Mutating a minibinder against ribosomal protein uL24

The target is the large ribosomal subunit protein uL24 from the Patescibacteria group.

Target sequence: MKIKINDTVKILSGKDRGKTGKVLHVIAGKNQREREGKVVVEGLNLKYKHIRPKNEREKGQRIMFPYSLPISRVALLCPKCGQTSRVGYKIAENQNTNLKKKTLKQRICKKCQSAV

Starting binder sequence: GDEEEEEFQEIYFATVLTLGIRLYKKTGSKAEAYEYVREMARVLPEELQRKLIRKLREFIEKEEQ

Modelled complex:
């Protein structure tokens, strides 16, 4: 399943189960032990990070920051029908030109068939 | 660990860039986007701060032609 930046997703398990948020970052799988990609969702899976001061004007501080979650723990929330669904694809016309052709496939919500 | 710090920096960098671009698209103001990104990037090493500003500039220049 290809989750992209700015998708809205729903958390399926764990501390934030049932909550939704917008995707900030997607991390590809790294190796055989970390084959599953991860996502970072705005406002969710927050943890404290201690920031060391760089100089006397920058005090040490602790911030809450969204850490990554395995992609299997989220589902796309379709902006059109409002349901969680898997992503399908259809062929879209290349309307405007990047010669690289990455825009030939259009993600669709498998429940309502709308472009997502 | 070093891996935890690298993951933090990667995620934070990407997050600030994404939000800065959103702000630019929402407001049309490159000044607001630069101010936001500059302020938020202060928690990163200076090399990454400069890279983040450069990436935002590249995006904006491409949009404005």
């Amino acid at each position: 399943m290809k989750i992209k930046i700015n998708d809205t997703v729903k958390i399926l398990s764990g501390k934030d189960r049932g909550k939704t948020g917008k995707v900030l970052h997607v991390i590809a799988g790294k190796n055989q032990r970390e084959r599953e990609g991860k996502v970072v969702v705005e406002g969710l899976n927050l943890k404290y990070k201690h920031i060391r001061p760089k100089n006397e004007r920058e005090k040490g501080q602790r911030i809450m920051f969204p850490y990554s979650l395995p992609i299997s723990r989220v589902a796309l929330l379709c902006p059109k029908c409002g349901q969680t669904s898997r992503v399908g694809y259809k062929i879209a016309e290349n309307q405007n030109t990047n010669l690289k052709k990455k825009t030939l496939k259009q993600r669709i919500c498998k429940k309502c068939q709308s472009a997502v | 660990g070093d891996e935890e710090e690298e993951e933090f920096q990667e995620i934070y960098f990407a997050t600030v860039l994404t939000l800065g671009i959103r702000l630019y698209k929402k407001t049309g103001s490159k000044a607001e986007a630069y101010e936001y990104v500059r302020e938020m990037a202060r928690v990163l090493p200076e090399e990454l701060q400069r890279k983040l500003i450069r990436k935002l500039r590249e995006f904006i220049e491409k949009e404005e032609q």

Every structure and binding outcome here comes from prediction, and none has been measured.

1. We begin with E5F, in the binder's first helix, which is predicted to weaken binding sharply. The glutamate forms a salt bridge with target K49, and with phenylalanine the binder cannot be placed reliably. That lysine probably needs an acidic partner, so we keep the starting design.

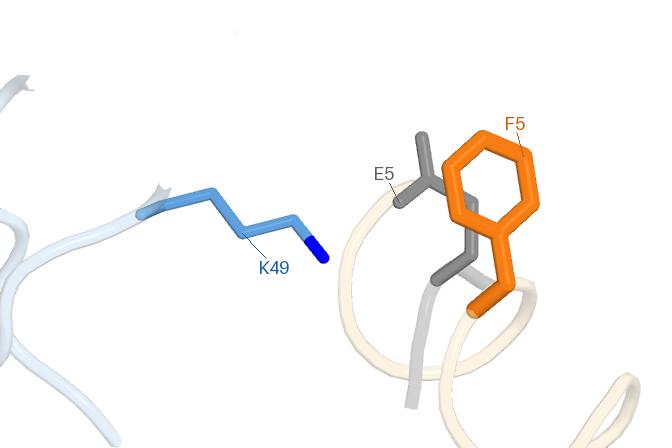
Binder mutation E5F beside target K49, with the old side chain gray, the new one orange and the target residue blue. Only one of the repeated predictions is pictured each time, with dashes for its possible hydrogen bonds; a bond that most other predictions lack is treated as absent in the text.

2. Next come E58R and E64L, in the third helix, and predicted binding is about the same. Neither position holds a steady contact with the target, before or after, which may explain the indifference. The starting design stays.

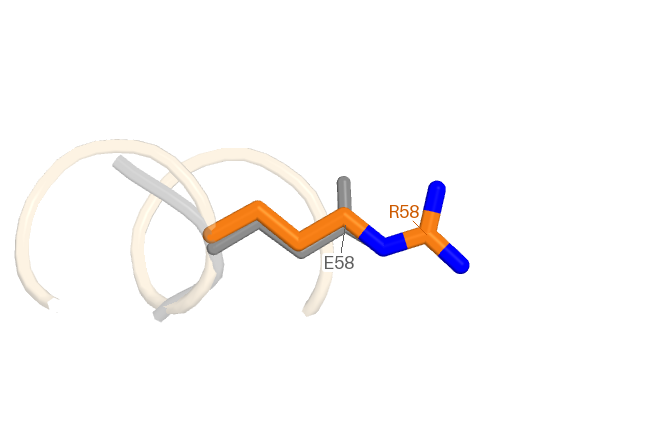
Binder mutation E58R, with no target residue near enough to draw.

3. With Y12Q, in the first helix, the design scores above the start. Tyrosine lies against target I63 and F65, whereas glutamine touches only F65, and binder R22 also stops resting on target K22. An aromatic ring seems unnecessary here, although these losses do not explain the gain. We carry Y12Q forward.

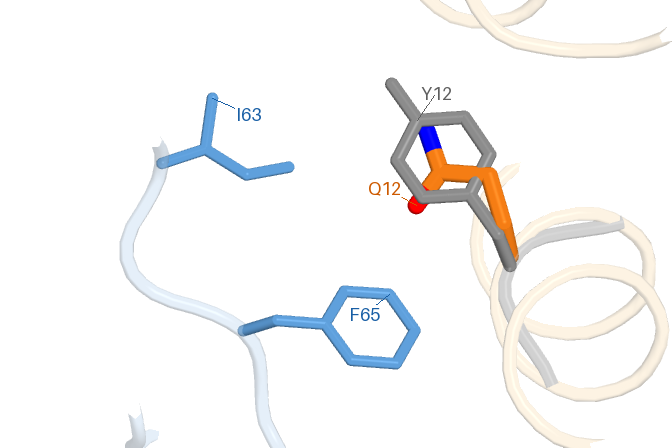
Binder mutation Y12Q with target I63 and F65.

4. R22Q, further along that helix, is predicted to bind far worse than the best design so far. The arginine pairs with target E42, despite sitting near the positive charge of target K22. Neutral glutamine leaves no dependable binding arrangement, suggesting that the salt bridge is worth more than the repulsion costs.

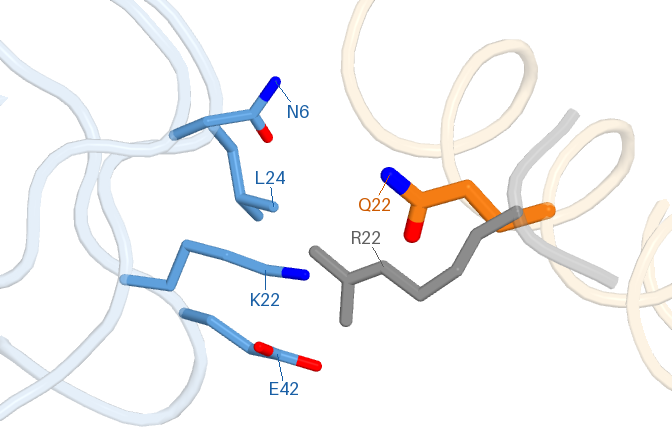
Binder mutation R22Q among target N6, K22, L24 and E42.

5. Now we try E10Y, also in the first helix, and predicted binding is much weaker. In the best design so far, this glutamate hydrogen-bonds to target H25 and leans on target I27. With tyrosine the docking becomes uncertain, perhaps because the bulky, neutral ring cannot reproduce that fit.

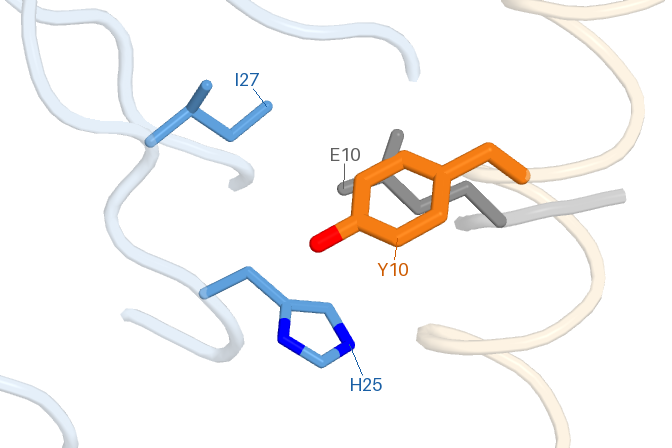
Binder mutation E10Y beside target H25 and I27.

6. V43M, in the loop after the second helix, scores far below the best design so far. Valine nestles against target I51, while methionine yields no convincing complex. Both are hydrophobic, so the likely issue is shape: a short, branched side chain may suit this spot better than a long, flexible one.

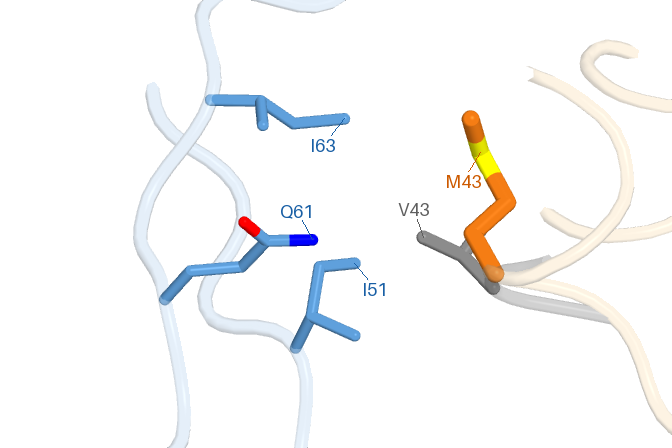
Binder mutation V43M laid onto the earlier design's pose, with target I51, Q61 and I63.

7. Together, E10D and L19H are predicted to weaken binding greatly. Binder E10 meets target H25 and I27, and binder L19 covers target L24, but the variant has no reliable placement. Aspartate shortens the acid's reach and histidine makes a hydrophobic contact more polar, so either could be responsible.

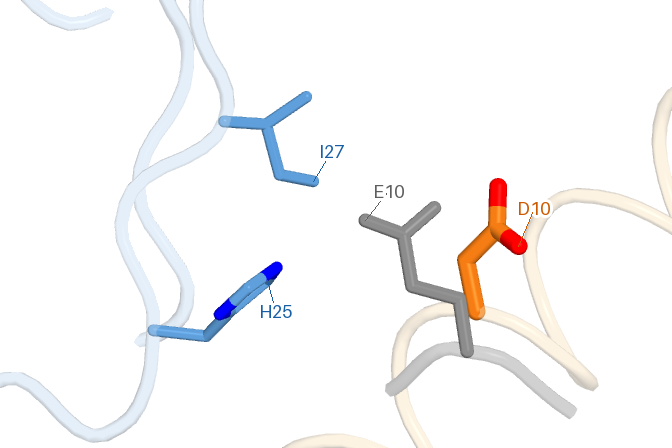
Binder mutation E10D with target H25 and I27.

8. The design with E10Q is predicted to bind much worse. Glutamine is about the size of glutamate and can still hydrogen-bond, yet the arrangement against target H25 and I27 gives way to an uncertain one. Taken with the tyrosine result, this suggests that the negative charge matters.

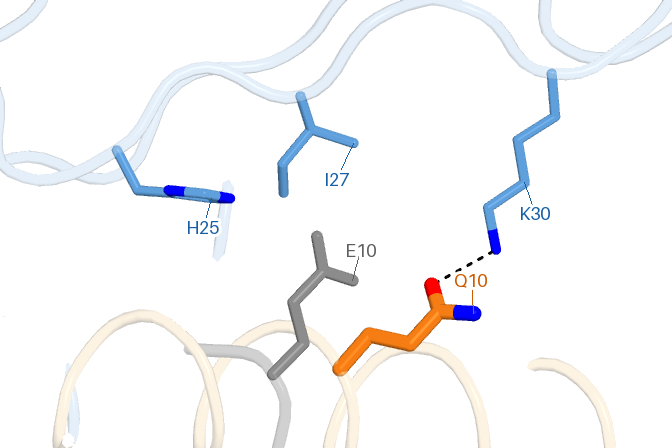
Binder mutation E10Q near target H25, I27 and K30.

9. With E5I, predicted binding is far weaker. Isoleucine cannot form the salt bridge to target K49, and no trustworthy pose emerges. An aromatic and an aliphatic replacement now give the same result, which points to the missing acid as the likely cause.

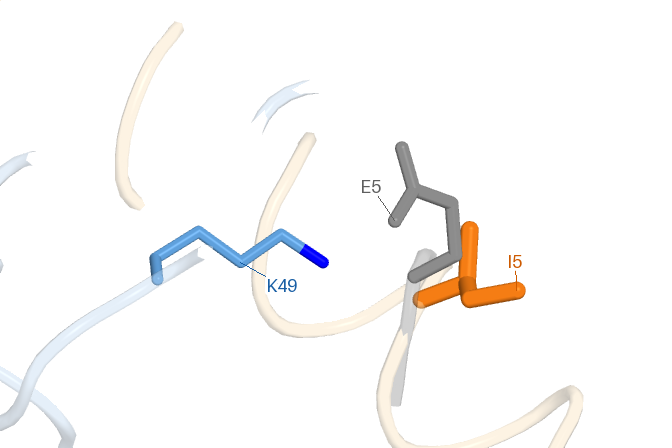
Binder mutation E5I laid onto the earlier design's pose, beside target K49.

10. L44F, in the loop, scores below the best design so far. Leucine only grazes target K54, and phenylalanine finds no lasting partner. The binder shifts, and despite some new contacts, its E7 loses target S68, its F8 loses target F65 and its E10 loses the hydrogen bond to target H25. The larger ring may disturb how the binder sits.

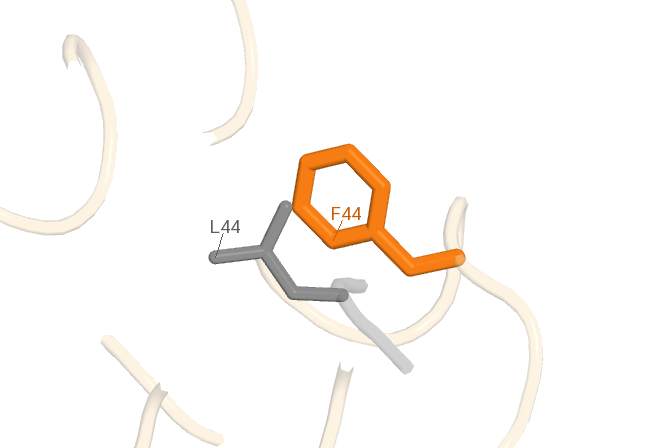
Binder mutation L44F, with no target residue close enough to show.

11. F8V, in the first helix, is predicted to weaken binding. The phenylalanine spans target K49, I51 and F65, while valine holds none of them. The binder moves, finding other contacts with target F65 and I63 but losing the polar links made by its own E5, E7 and E10. The large ring probably helps hold the helix in register.

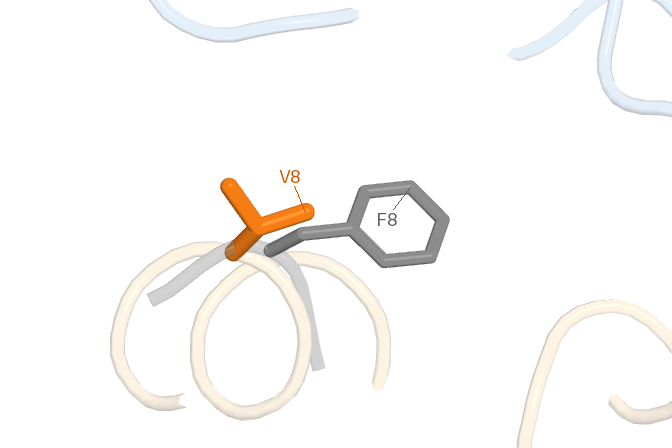
Binder mutation F8V, with the old binder laid onto the new pose and no target residue near enough to draw.

12. Combining F8Y with I11A gives much weaker predicted binding. Binder F8 and I11 both press on target F65, with I11 also reaching target I27, V40 and Y67, and the double mutant cannot be docked with confidence. We cannot separate the added hydroxyl from the lost hydrophobic bulk. The best design so far still carries only Y12Q.

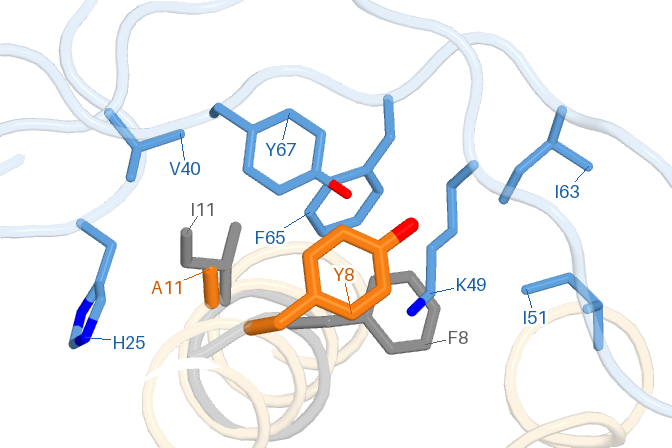
Binder mutations F8Y and I11A laid onto the earlier design's pose, with target residues including V40, I51, F65 and Y67.

13. M40R and R57E, in the second and third helices, are predicted to strengthen binding. Neither site steadily touches the target in either form, but binder L44 gains a backbone hydrogen bond to target K54. The effect may be indirect, through the position of the loop, and neither mutation can be credited alone. Both go forward.

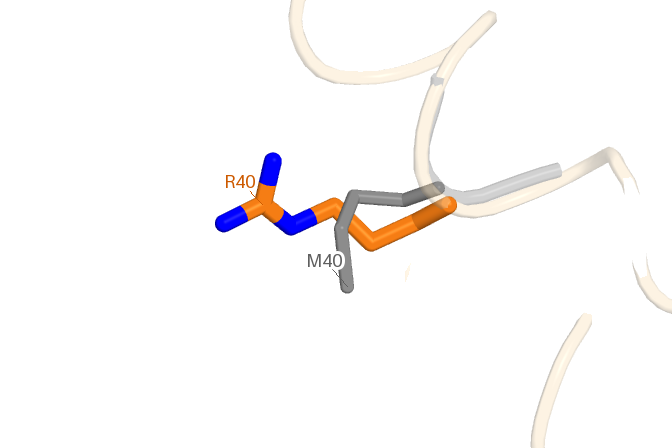
Binder mutation M40R, with no target residue within drawing range.

14. The design with T15F and L19Y is predicted to bind worse than the best design so far. Both original residues touch target L24. The new F15 also reaches target V40, F65 and P66, but Y19 has no steady partner, binder F8 leaves target I51, and binder T18 and R22 lose hydrogen bonds. Broader packing at one site apparently fails to repay the losses around it.

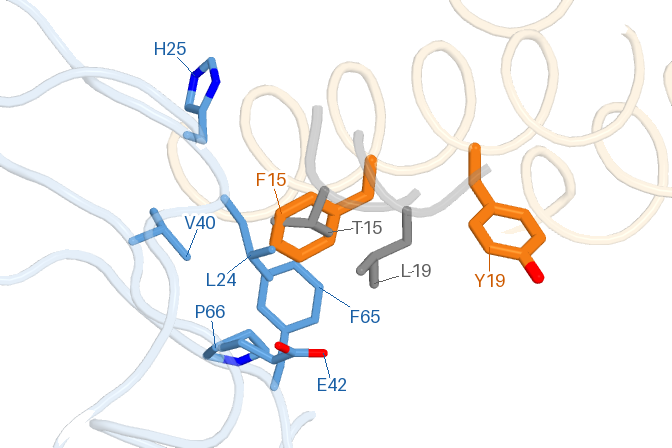
Binder mutations T15F and L19Y with target L24, H25, V40, E42, F65 and P66.

15. Pairing F8V with E10I scores far below the best design so far. The binder shifts: position 8 trades target K49, I51 and F65 for Y67, and position 10 lets go of target H25 and I27. Binder E5 also loses its salt bridge. Given the earlier single mutations at these sites, both changes plausibly contribute.

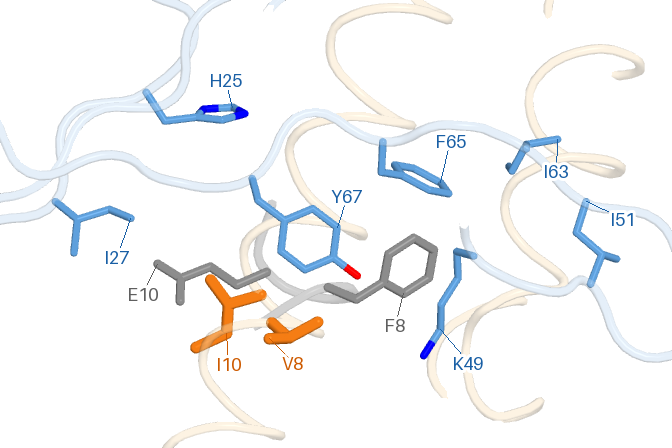
Binder mutations F8V and E10I with target residues including H25, I27, K49, I51, F65 and Y67.

16. I11T is predicted to weaken binding substantially. Isoleucine sits against target V40 and F65, whereas threonine retains only V40, and binder F8 also comes away from target I51 and F65. A smaller, polar side chain seems poorly matched to this hydrophobic patch, even with new polar contacts forming elsewhere.

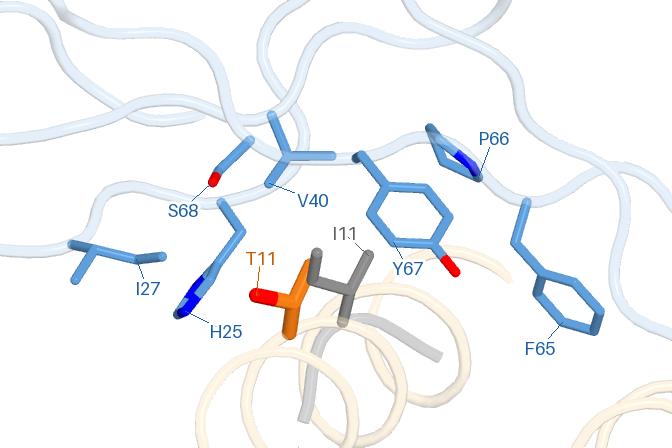
Binder mutation I11T with target residues including I27, V40, F65 and Y67.

17. Back in the loop, L44A is predicted to bind far worse. The leucine makes a backbone hydrogen bond to target K54, and with alanine the binder's placement is unresolved. Alanine has the same backbone, so that contact alone is no explanation. Since phenylalanine also scores lower, leucine's size may help shape the loop.

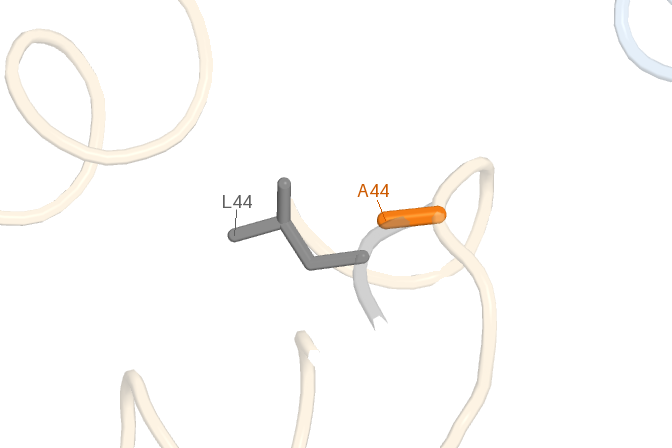
Binder mutation L44A, with no target residue near enough to appear.

18. With R22D and R42G, predicted binding is weaker. Aspartate gains a salt bridge to target K22 but gives up arginine's links to target N6 and E42. Glycine keeps the backbone hydrogen bond to target K54, while binder L44 loses its own. The exchange of partners or a looser backbone could be the cost, and we keep neither mutation.

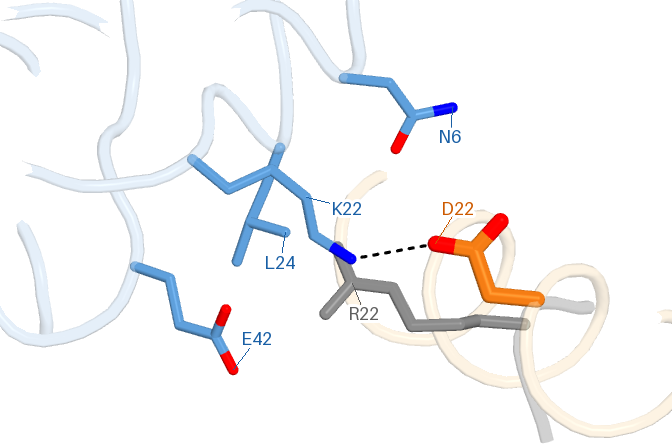
Binder mutation R22D among target N6, K22, L24 and E42.

19. A14G, in the first helix, scores above the best design so far. Alanine rests on target H25, while glycine just brushes target L24 and H25. Binder E7 gains a salt bridge with target K38 and binder T15 reaches target V40, although binder Q12 loses target F65 and binder R22 loses target N6. Removing the methyl group may let the helix settle more favorably, and we keep it.

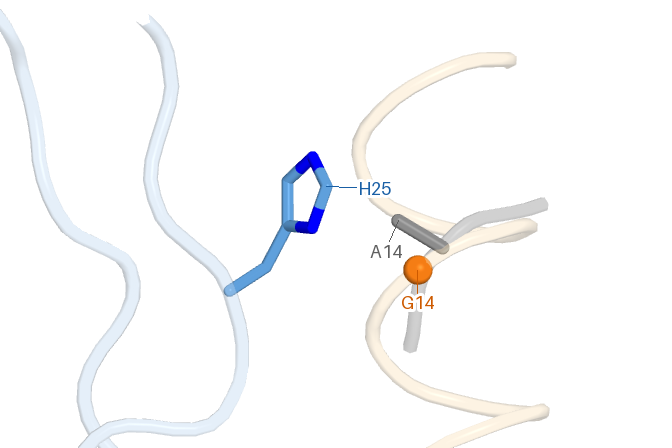
Binder mutation A14G beside target H25.

The best design overall carries Y12Q, A14G, M40R and R57E. It is predicted to bind far better than the start, and its interface is modelled with confidence.

Final binder sequence: GDEEEEEFQEIQFGTVLTLGIRLYKKTGSKAEAYEYVRERARVLPEELQRKLIRKLEEFIEKEEQ

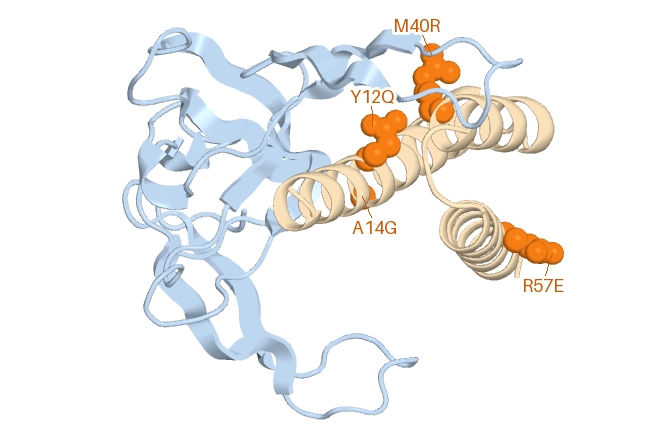
The final complex, with the target pale blue, the binder pale orange and the side chains that differ from the start as orange spheres.

So what does this target want? The predictions favor a helix laid across its strands, with a hydrophobic center. Binder F8 supplies a large ring for target K49, I51, I63 and F65, and binder I11 supplies branched bulk for target V40, F65 and Y67. Further along, binder T15, T18 and L19 gather around target L24, with T18 hydrogen-bonding to its backbone.

Around that center, the predictions favor charged side chains: glutamate at binder position 5 for target K49, glutamate at 10 for target H25, and arginine at 22 for target E42. Binder E7 engages target K38 and S68, though no mutation tests it. They also favor less bulk at binder positions 12 and 14, with glutamine and glycine, and a loop that keeps its compact V43 and its L44. The R40 and E57 pair appears to help from outside the interface.

What the predictions advise against is neutralizing binder positions 5, 10 or 22, shrinking 8 or 11, placing aromatics at 15 and 19 together, or resizing 43 or 44. Here, the gains in predicted binding come from keeping those anchors and adjusting the residues around them.